User: The target is a MerR family transcriptional regulator from Pseudoalteromonas: MNVMEFSKRVGISPHTIRYYDKVGLFNETRRLPNGHRCFQNEDIVWLEFILRLKDTGMTIAEIHKYAELRKKGQKTIAKRQAMLCEHSIKLEQQIKTQQKHLEKLNDKINYYQSLKESK

The starting design is a 91-residue minibinder: SSFERLRRIARRVLRYYIRLLRLAVEEIERNGRVSEQLLDAIAFAAYLLESMPDYFAELAERRRSGAGEAAEEKLLEEVEKAEREMYGMYQ

Where do they meet?

Expert: Binder helices 2 and 3 face a mostly helical target patch spanning G11 to K22, with T59 and I60 alongside. All structures and outcomes here are computed, and none has been measured.

User: What does E to N at binder position 58 do?

Expert: Predicted binding is sharply reduced. E58, on helix 2, forms a salt bridge with target R18. Neutral, shorter asparagine cannot reproduce it, which may be why no reliable pose emerges.

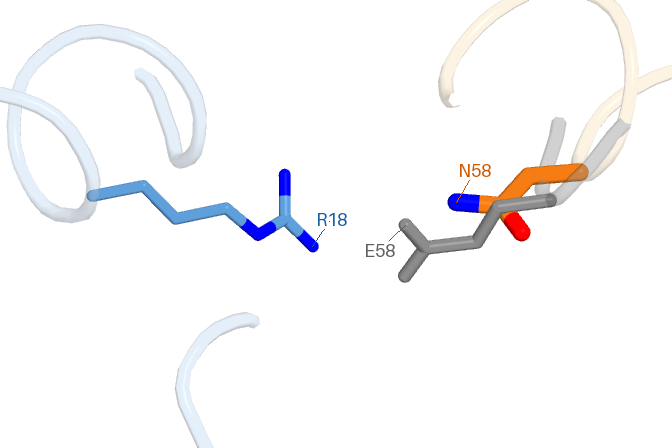
E to N at position 58 near R18, with the old side chain gray, the new orange and target residues blue. Throughout, dashed lines are the polar contacts of just the one model drawn; some don't hold up in repeat predictions, and the text doesn't count them.

User: And E to W at position 36 with E to R at position 50?

Expert: The pair ranks worse. On helix 2, E36 hydrogen-bonds to target T59, and E50 pairs with target K22. Arginine could repel that lysine, but the new pose is uncertain and neither replacement is tested alone.

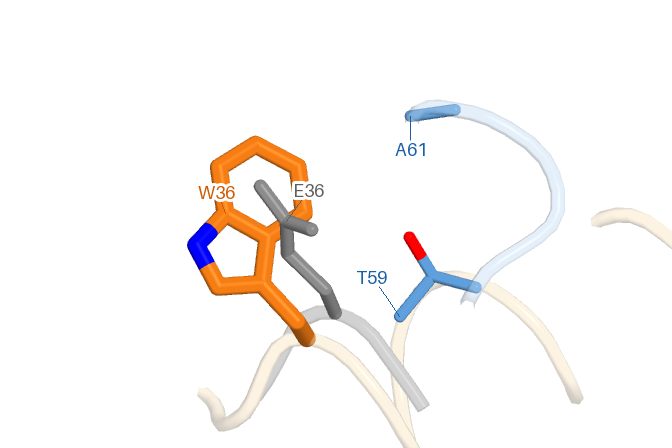
E to W at position 36, with target T59 and A61.

User: What about R to Q at position 62?

Expert: It is expected to help, and this design becomes the reference. R62, on helix 2, only grazes target M4, and glutamine makes no lasting contact, so the contacts leave the gain unexplained.

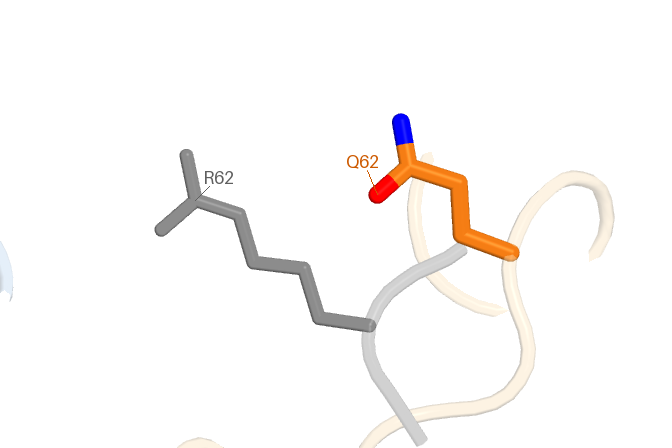
R to Q at position 62, with no target residue near enough to draw.

User: How about D to F at position 40 with A to V at position 71?

Expert: Together they rank far worse, with no dependable pose. D40, on helix 2, hydrogen-bonds to the backbone of target I60, which phenylalanine's side chain cannot do. A71, on helix 3, rests against target P14, where valine may be too bulky. Either could be responsible.

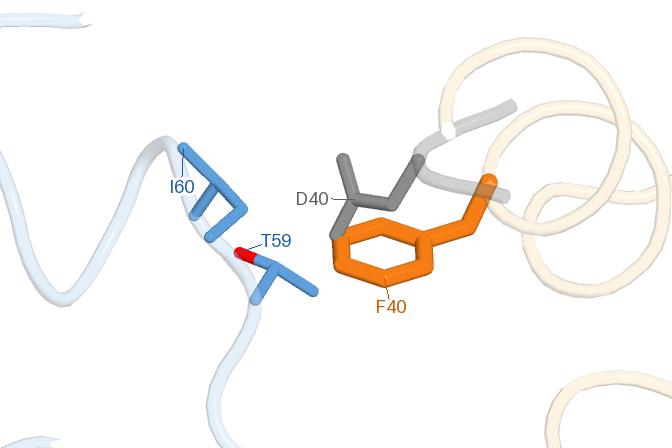
D to F at position 40, with target T59 and I60.

User: What happens with Y to F at position 47?

Expert: This is expected to hurt badly. Y47, on helix 2, lies against target Y19 and K22, and removing just its hydroxyl leaves the pose unresolved. That packing alone doesn't explain the loss.

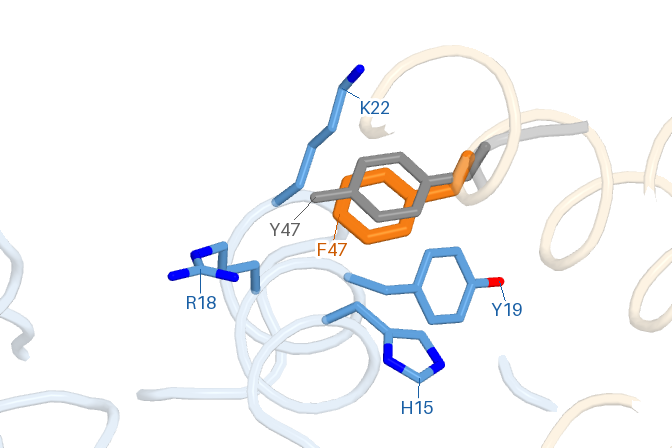
Y to F at position 47, with target H15, R18, Y19 and K22.

User: And D to E at position 40?

Expert: Predicted binding is reduced. Glutamate keeps the bond to target I60's backbone and also touches T59. The charge is the same, so the longer side chain may simply fit less comfortably.

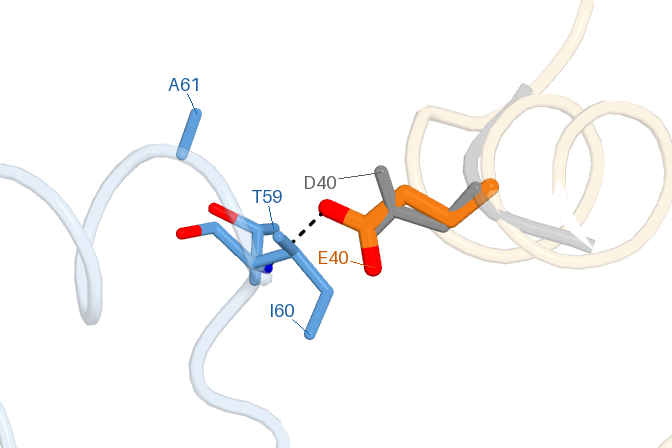
D to E at position 40, with target T59, I60 and A61.

User: What about D to W at position 40?

Expert: It ranks worse. Tryptophan spreads over target V23, I60, A61 and H64 but gives up the backbone bond. Despite new contacts elsewhere, binder F44 leaves target T16 and binder E50 loses K22. A short hydrogen-bond acceptor seems to suit this spot best.

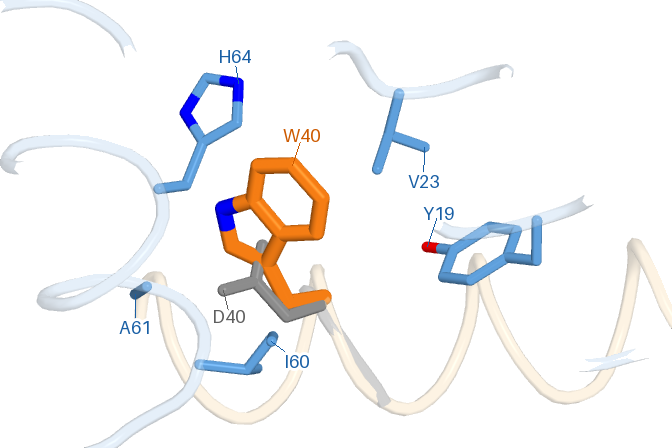
D to W at position 40, with target Y19, V23, I60, A61 and H64.

User: How does F to V at position 44 fare with Y to L at position 47?

Expert: Predicted binding is greatly reduced, and no convincing pose remains. These helix 2 rings cover target T16, Y19 and K22. Smaller aliphatic side chains probably cover them poorly, though the two effects can't be separated.

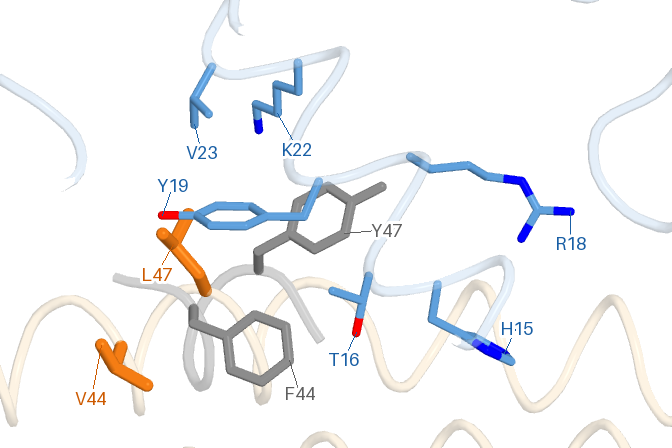
F to V at position 44 and Y to L at position 47, with target H15, T16, R18, Y19, K22 and V23.

User: And E to Y at position 78?

Expert: The design ranks far worse. From helix 3, E78 hydrogen-bonds to target S13, including its backbone, and to T16. A bulky tyrosine is unlikely to reproduce this carboxylate network, and the resulting pose is unreliable.

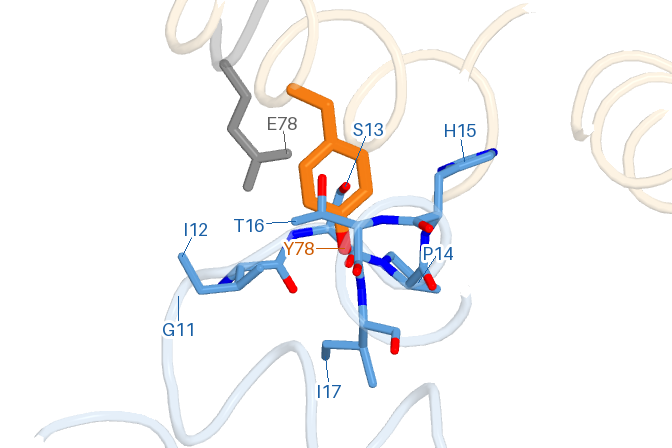
E to Y at position 78, with target G11 through I17.

User: What does L to F at position 48 do?

Expert: Predicted binding is improved, making this the reference. L48, on helix 2, hardly reaches target H15, whereas phenylalanine packs against it. The pose shifts: binder F44 and Y47 also meet H15 and Y55 hydrogen-bonds to it, while A71 and K74 lose contacts around target G11 to P14. Surrounding the histidine with rings plausibly accounts for the gain.

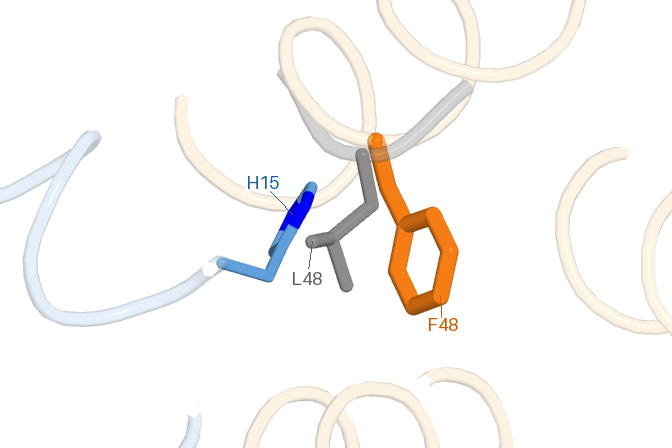
L to F at position 48, with target H15.

User: What about F to L at position 48 with E to R at position 50?

Expert: The combination is expected to hurt considerably. The pose moves, leucine only brushes target H15, and binder F44 and Y47 lose it too. Arginine also puts positive charge beside target K22 in place of a salt bridge. Both replacements probably contribute.

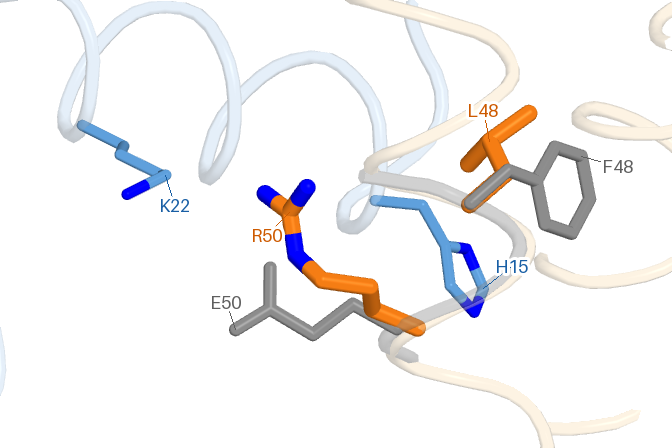
F to L at position 48 and E to R at position 50, with target H15 and K22.

User: And E to A at position 85?

Expert: It ranks far worse, without a trustworthy pose. In the reference, E85 on helix 3 makes the bonds to target S13 and T16 that E78 makes in the earlier pose. Alanine's methyl group can form none of them.

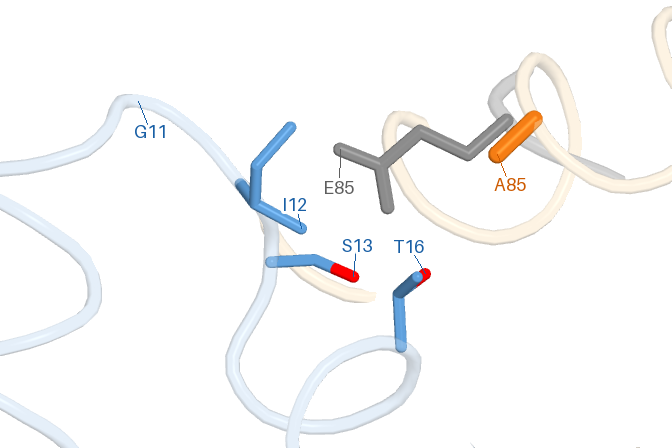
E to A at position 85, with target G11, I12, S13 and T16.

User: How about E to R at position 85?

Expert: Predicted binding is heavily reduced, and the pose is again undetermined. Arginine is long and polar, but it donates hydrogen bonds. Taken with alanine, this suggests that target S13 and T16 need an acceptor.

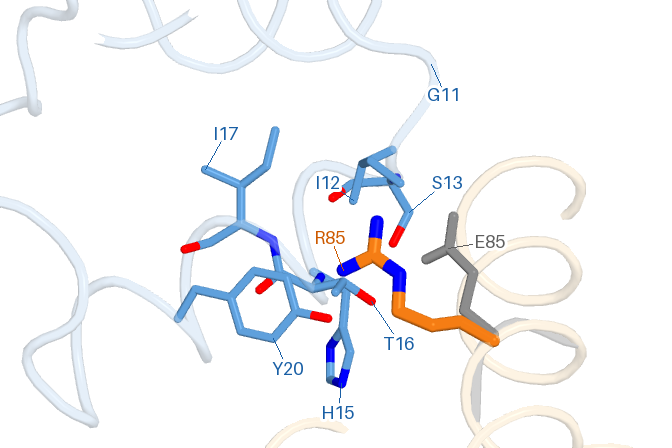
E to R at position 85, with nearby target residues including S13 and T16.

User: What happens with E to P at position 36 and M to W at position 89?

Expert: The pair ranks better and is carried forward as the reference. Proline, on helix 2, keeps glutamate's contact with target T59. On helix 3, M89 touches only target K54, while tryptophan also reaches Y19, Y20 and I60. That broader, largely hydrophobic contact may help, but neither replacement is isolated.

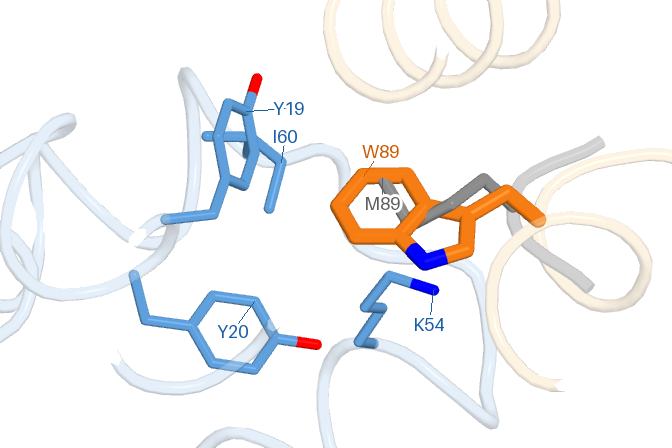
M to W at position 89, with target Y19, Y20, K54 and I60.

User: And F to W at position 44?

Expert: It is expected to hurt substantially. Tryptophan retains target H15 and Y19 and hydrogen-bonds to T16, but the pose shifts. Binder E50 and E58 regain their salt bridges, while Y55 loses its bond to H15 and K81 loses target G11 and I12. The larger ring may push the binder out of place.

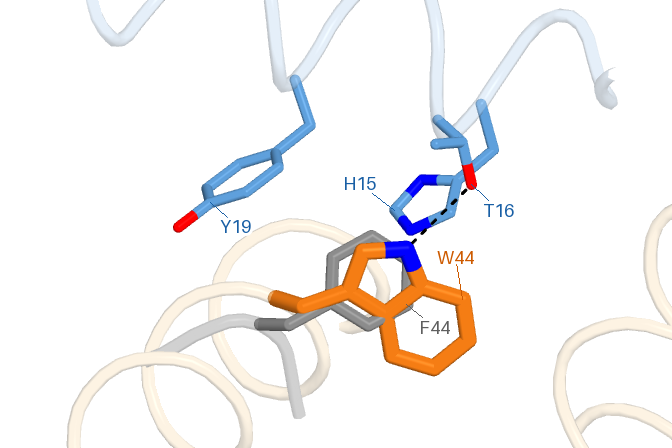
F to W at position 44, with target H15, T16 and Y19.

User: What about Y to N at position 55?

Expert: Predicted binding is reduced. Y55, on helix 2, both packs against and hydrogen-bonds to target H15. Asparagine, probably too short, holds no steady contact, and a new bond from binder Q37 to target G57's backbone apparently doesn't compensate.

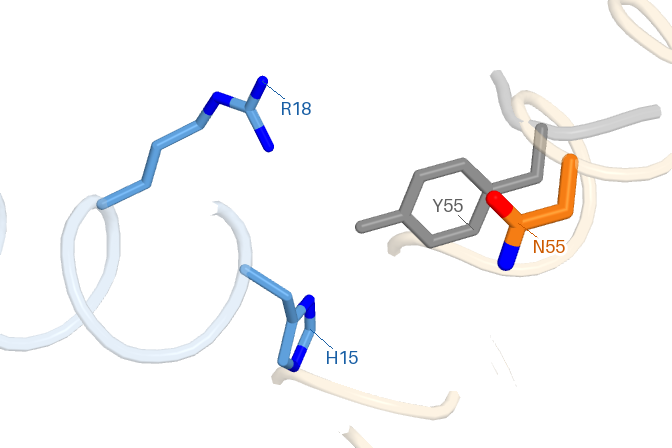
Y to N at position 55, with target H15 and R18.

User: Which design is best overall?

Expert: The last reference, which ranks far better than the start and has a confidently predicted interface: SSFERLRRIARRVLRYYIRLLRLAVEEIERNGRVSPQLLDAIAFAAYFLESMPDYFAELAEQRRSGAGEAAEEKLLEEVEKAEREMYGWYQ

It carries E to P at position 36, L to F at position 48, R to Q at position 62 and M to W at position 89.

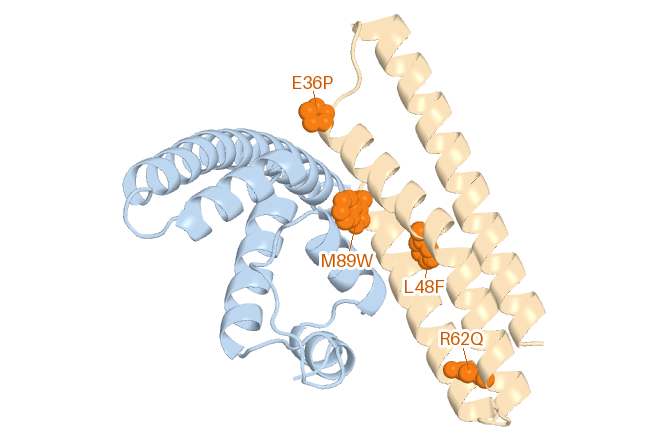
The final complex, with the target pale blue, the binder pale orange and side chains differing from the start as orange spheres.

User: What does this target want from a binder?

Expert: The predictions favor aromatic cover over target H15 and Y19, from binder F44, Y47, F48 and Y55. They favor a carboxylate facing target S13 and T16, supplied by E85 in the final pose, and short D40 against I60's backbone. Binder K81 bonds to target G11's backbone, and W89, favored together with P36, fills the patch around Y19, Y20, K54 and I60.

They disfavor shrinking those rings, dropping Y47's hydroxyl, enlarging positions 40 or 44, and removing the acid that faces S13. Keeping E58 and avoiding positive charge near target K22 also look prudent, although the final pose lacks both original salt bridges. Added contacts are not enough when they displace the ones holding the pose.